The target is a bacterial L-rhamnose mutarotase.

Target sequence: MSLEVVAFKMQLNPGQSAEYKRRHDDIWPELSQALRDAGVIDYSIHLDDETNTLFAVMKRKTNHGLDELSNTDLMQRWWAHMADIMQTNPDNVPISTPLTNLFEL

Starting minibinder sequence: QRRLSEEEYERLRKRFMELNLRMAERGGGFSPEEAEELAAILERMANYPPEMREVYRQKAEMFRAYARELRRRRSR

Computed backbone of the complex, before any changes:
Amino acid sequence: MSLEVVAFKMQLNPGQSAEYKRRHDDIWPELSQALRDAGVIDYSIHLDDETNTLFAVMKRKTNHGLDELSNTDLMQRWWAHMADIMQTNPDNVPISTPLTNLFEL
Amino acid sequence: QRRLSEEEYERLRKRFMELNLRMAERGGGFSPEEAEELAAILERMANYPPEMREVYRQKAEMFRAYARELRRRRSR
């Protein structure tokens, strides 16, 4: 089993940090389980308050099922649930930019 | 520039979320009419709260561009 760490950034709407945290604290149990089943091992999301930039870091299996998860009604409902407080594409997928991995201890 | 009441803003936000949920449940894709409705909702929400004005205007333009593209595809 091979693992990889990926990171990406997204953009939160101004003033929405507490609401973003609240919604993730209340993450749907079925979504949490689906992420684990797709091969996510660790996942954390951090905010730069000055720019409203969200920085996500994820450890996952290299043969993960996240592409398949992205096509499910469950994942699409979560993105629709989050779409009012962040920047998204028209299909509600958060606009994201991959970050270059420069170091892992 | 007419400011929305909090009650008007919440009705618009709920409608925005309803359209997005309906699209997700349907397996994707807004119609051009839905994309135009989303854009109109965002344009109205841009007047409350003020810090969201540019964010909502930019997202509304995204949906209007998307609706124009969808209508162009229908006319083929």

All structures and outcomes described here are computed predictions, and none has been tested in the laboratory.

## Position 21

What does L21F do in the binder's first helix? The variant ranks far better and becomes the working design. Leucine touches only target R77, whereas phenylalanine also reaches A80 and H81. The broader ring probably covers more of this target helix, outweighing a lost contact between binder E25 and target R77.

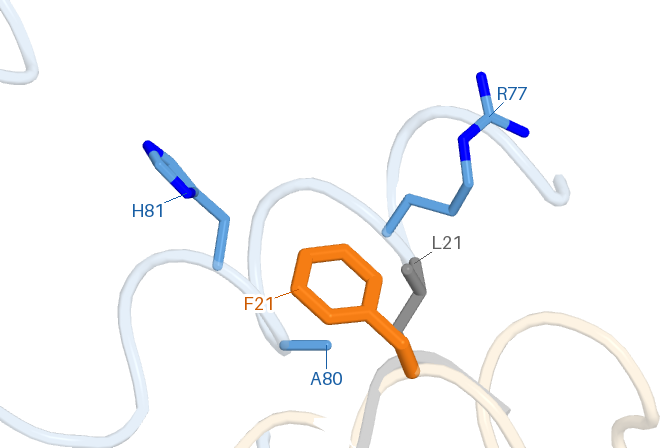
L21F beside target R77, A80 and H81, with the old side chain gray, the new one orange and target residues blue. Throughout, dashed lines are the polar contacts of just the one model drawn; the text counts only contacts that most of the models share.

## Position 62

How does M62R fare in the third helix? Predicted affinity falls sharply, so M62 stays. Methionine lies against target N89 and P90, while arginine hydrogen-bonds to the backbone of target T88 and touches I95. The new polar bond apparently cannot replace nonpolar packing on the proline.

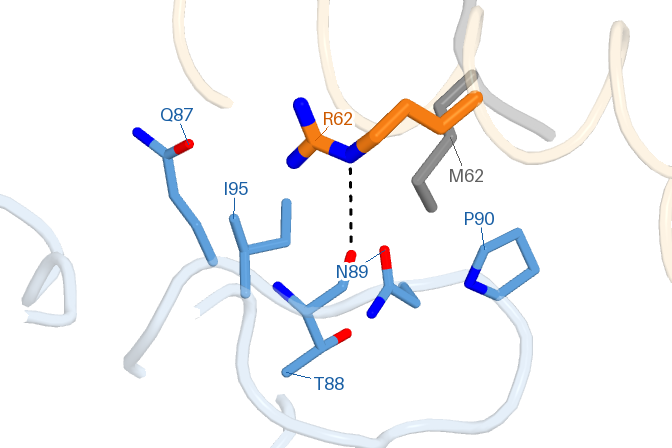
M62R near target T88, N89, P90 and I95.

## Position 16

What happens with F16D in the first helix? It ranks far worse and is dropped. Binder F16 rests on target A83 and D84, but the variant has no reliable placement on the target. Aspartate removes the ring and would bring a negative charge close to D84, and either change could hurt.

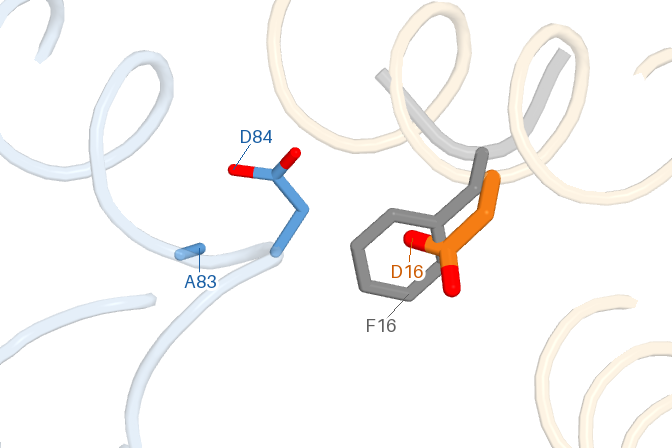
F16D next to target A83 and D84.

## Positions 20 and 52

What if N20A and M52F are made together? The pair is predicted to diminish binding greatly, and neither is kept. In the working design, N20 touches target A80, and M52, in the third helix, touches target N13. The variant's pose is too uncertain to show what replaces these contacts or which substitution is responsible.

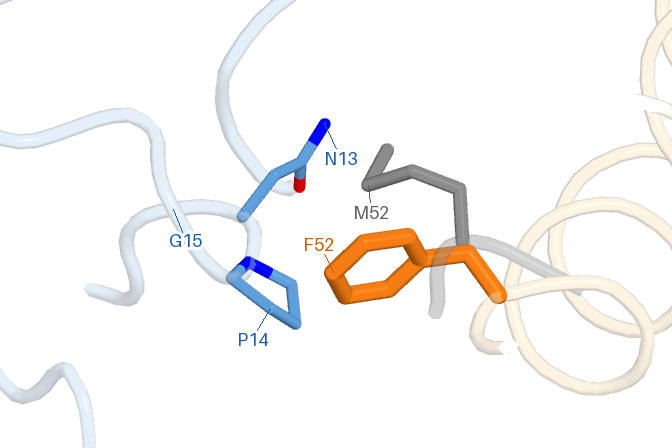
M52F laid onto the earlier design's pose, near target N13, P14 and G15.

## Positions 52 and 62

How does M52F behave alongside M62F? Predicted affinity is much lower, and both methionines remain. They meet separate target loops, M52 at N13 and M62 at N89 and P90. Rigid rings may fit there less readily than flexible chains, though the variant yields no dependable structure to confirm it.

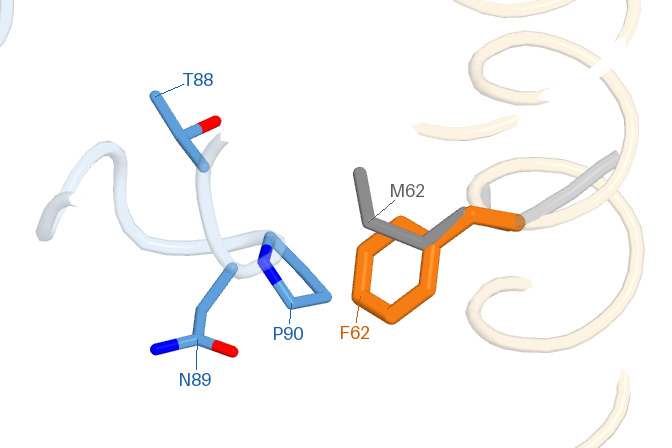
M62F overlaid on the earlier design's pose, beside target T88, N89 and P90.

## Positions 16 and 17

What comes of pairing F16H with M17N? The variant ranks far worse and is set aside. Binder F16 and M17 together cover target H81, A83 and D84. Their more polar replacements plausibly weaken this patch, but the new contacts cannot be modelled with confidence.

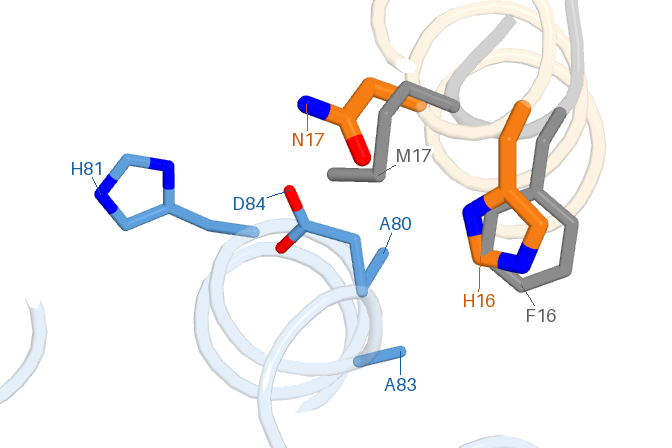
F16H and M17N facing target A80, H81, A83 and D84.

## Positions 17 and 20

What is the effect of M17E with N20S? Predicted affinity falls steeply, leaving the working design unchanged. Binder M17 leans on target H81 and D84, and binder N20 on target A80. One substitution adds charge and the other shortens a side chain on the same helix face. With no trustworthy pose, their effects cannot be separated.

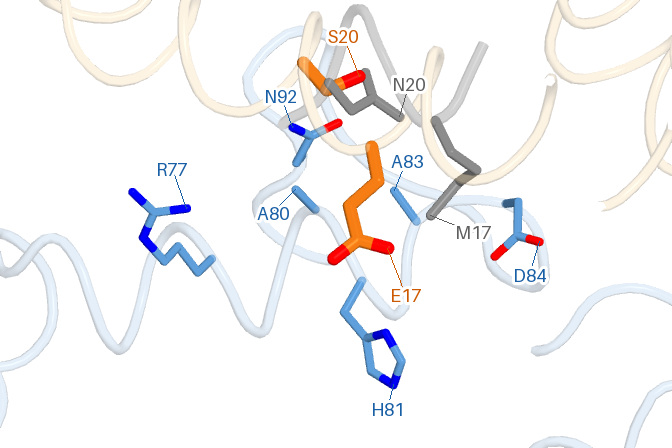
M17E and N20S near target A80, H81, D84 and N92.

## Positions 16 and 66

Where does a variant with F16K and Y66M rank? It ranks far worse and is discarded. It gives up two rings, binder F16 against target A83 and D84 and binder Y66 against target P90. Lysine might in principle pair with D84, but no convincing bound arrangement emerges.

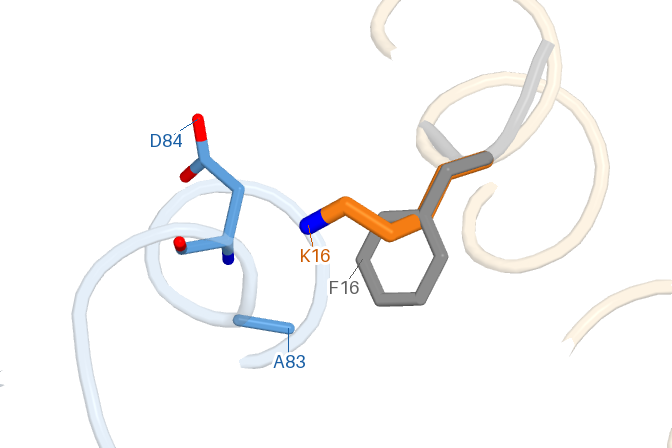
F16K placed on the earlier design's pose, by target A83 and D84.

## Position 17

What does M17V do alone? It is predicted to diminish binding substantially and is not adopted. Valine is short, branched and less suited to helices, so it may fail to reach target H81 and D84 as methionine does. The variant's own contacts are unresolved.

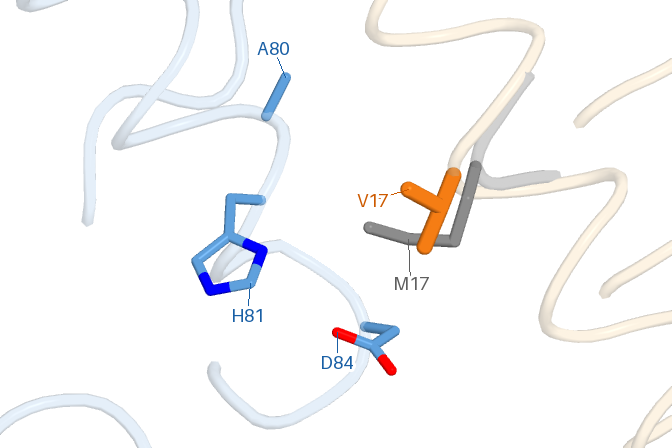
M17V beside target A80, H81 and D84.

## Positions 17 and 55

What if M17E comes with V55G? Predicted affinity rises, and both enter the working design. Binder E17 keeps methionine's contact with target H81, adds a hydrogen bond to it, and touches A80 instead of D84. In the third helix, V55 rests against target P14, whereas G55 makes a backbone-to-backbone hydrogen bond with it, perhaps because losing the side chain allows a closer approach.

The pose also shifts. Binder F21 trades target H81 for Q76, binder A24 gains target D91, and binder E25 nears the like-charged target D73. Binder R13 loses its salt bridge to target D84, and binder N20 leaves target A80. Neither substitution can take sole credit for the net gain.

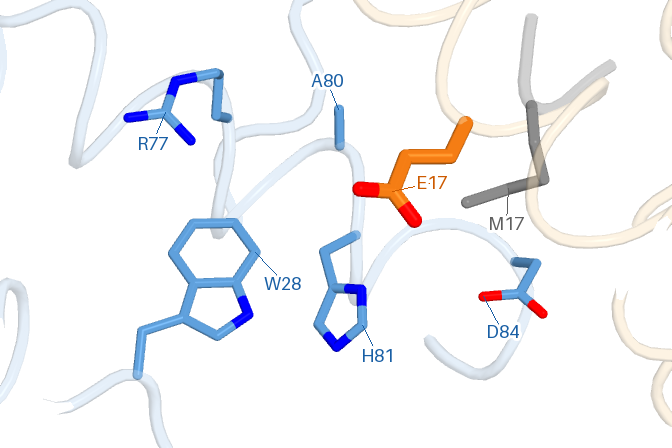
M17E among target W28, R77, A80, H81 and D84.

## Positions 20 and 58

How do N20L and Q58N fare together? They rank far worse and are not retained. In the working design, N20 hydrogen-bonds to target N92 and Q58 lies against target P14. Leucine's side chain cannot hydrogen-bond, and asparagine has less reach than glutamine. Either could matter, but the variant cannot be placed reliably.

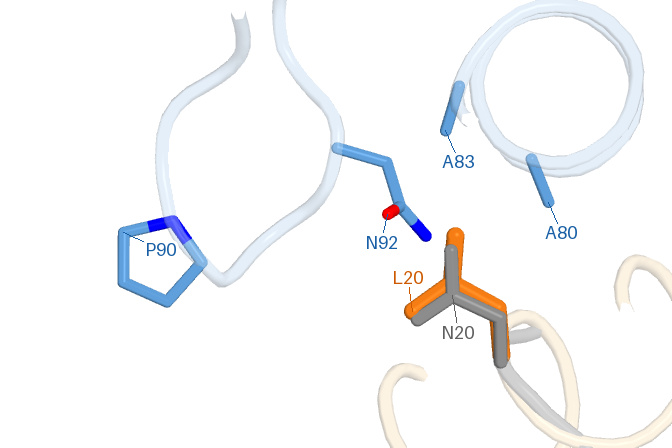
N20L laid onto the earlier design's pose, near target A80, A83, P90 and N92.

## Positions 17 and 21

What follows from E17D plus F21R? Predicted affinity is far lower, so E17 and F21 stay. Aspartate may be too short to keep the hydrogen bond to target H81. Arginine would put a positive charge near target R77, where the ring covers Q76, R77 and A80. Both explanations are tentative, since the pose is uncertain.

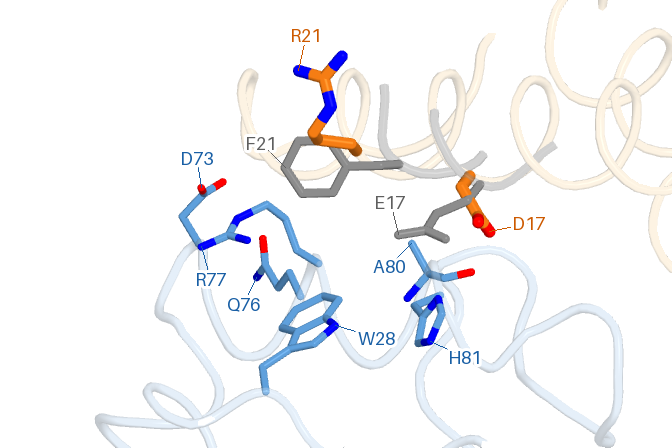
E17D and F21R facing target Q76, R77, A80 and H81.

## Position 52

What does M52F do by itself? It ranks worse, and methionine is kept. Binder M52 now touches target Q16 and E19, while phenylalanine touches only Q16. A salt bridge appears between binder E18 and target R77, but apparently does not compensate. The flexible chain seems to follow this surface more closely.

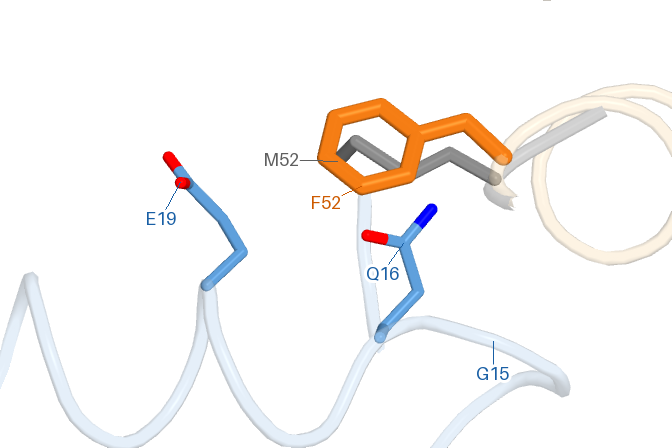
M52F next to target G15, Q16 and E19.

## Positions 20 and 63

What happens when N20A is paired with F63K? The pair is predicted to boost binding and is carried forward. Binder A20 still hydrogen-bonds to target N92, using its backbone, so that link needs no polar side chain. Neither residue at binder position 63 contacts the target consistently, and binder F21 loses target A80. These contacts do not explain the gain.

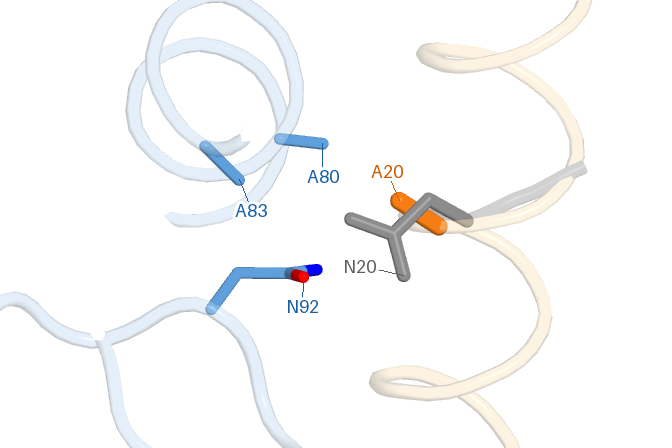
N20A beside target A80, A83 and N92.

## Positions 16 and 17 again

How does the design respond to F16R with E17L? Predicted affinity falls a long way, and both are dropped. Arginine replaces the ring on target A83 and D84, and leucine cannot make glutamate's hydrogen bond to target H81. No credible pose emerges to show which loss matters more.

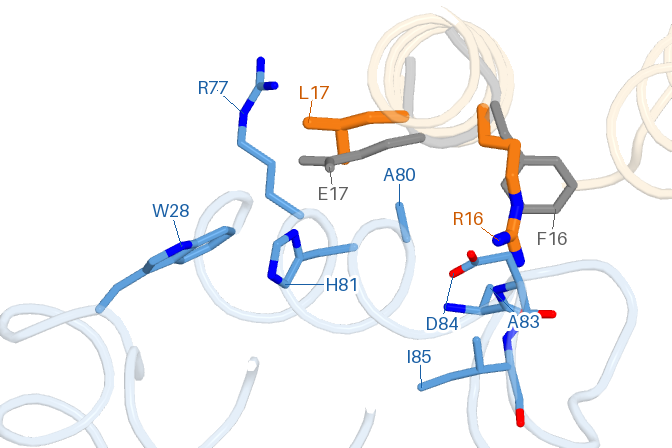
F16R and E17L overlaid on the earlier design's pose, near target A80, H81, A83 and D84.

## Position 17 again

What does E17M, a return to the starting residue, do? It ranks far worse, so E17 stays. Methionine cannot supply the same hydrogen bond to target H81, and the variant has no well-defined pose. Since earlier designs accommodate M17, the need for glutamate probably depends on the shifted pose or the other substitutions.

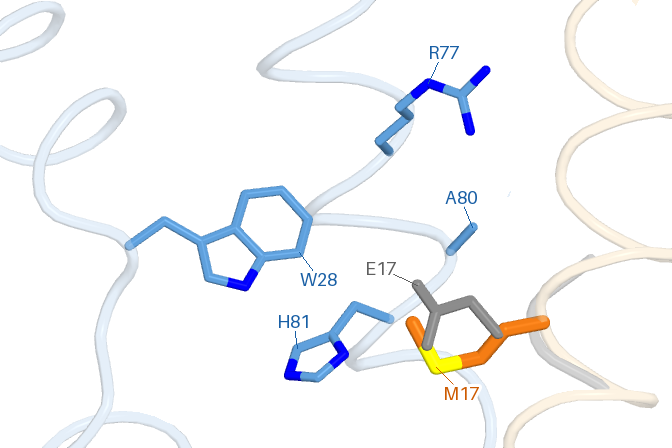
E17M among target W28, R77, A80 and H81.

## The resulting design

Which design ranks best overall? It is the one carrying M17E, N20A, L21F, V55G and F63K, which ranks far better than the start and has a confidently predicted interface.

Final sequence: QRRLSEEEYERLRKRFEELAFRMAERGGGFSPEEAEELAAILERMANYPPEMREGYRQKAEMKRAYARELRRRRSR

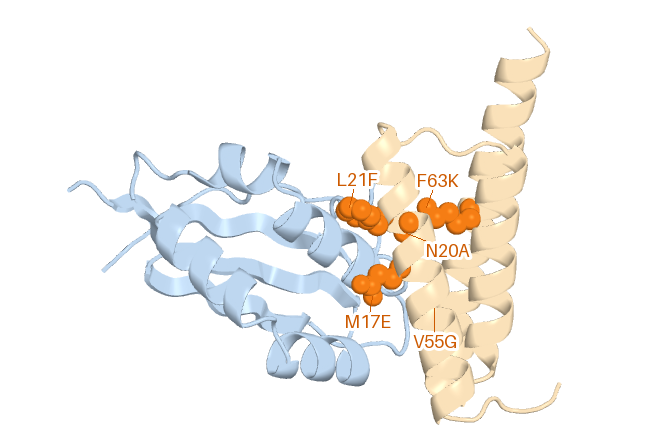
The whole final complex, with the target pale blue, the binder pale orange and side chains that differ from the start as orange spheres.

## What the predictions favor

What does this target want from a binder? On the first helix, the predictions favor phenylalanine at 16 against target A83 and D84, and at 21 against target Q76 and R77. Between them, glutamate at 17 hydrogen-bonds to target H81, though its benefit appears only in designs that also carry G55. Alanine suffices at 20 in that setting, together with K63.

On the third helix, they favor glycine at 55, with its backbone bonded to target P14, and flexible methionine at 52 against target Q16 and E19. Several unchanged binder residues also carry the modelled interface. K59 hydrogen-bonds to target T88 and the backbones of A83 and M86, Y56 hydrogen-bonds to target D84, and Y66 rests on target P90.

The predictions argue against aspartate at binder position 16, valine at 17, phenylalanine at 52, arginine at 62, and restoring M17 in the final design. Other polar or charged residues at 16, asparagine or aspartate at 17, and arginine at 21 also look unfavorable, although that evidence comes only from paired substitutions.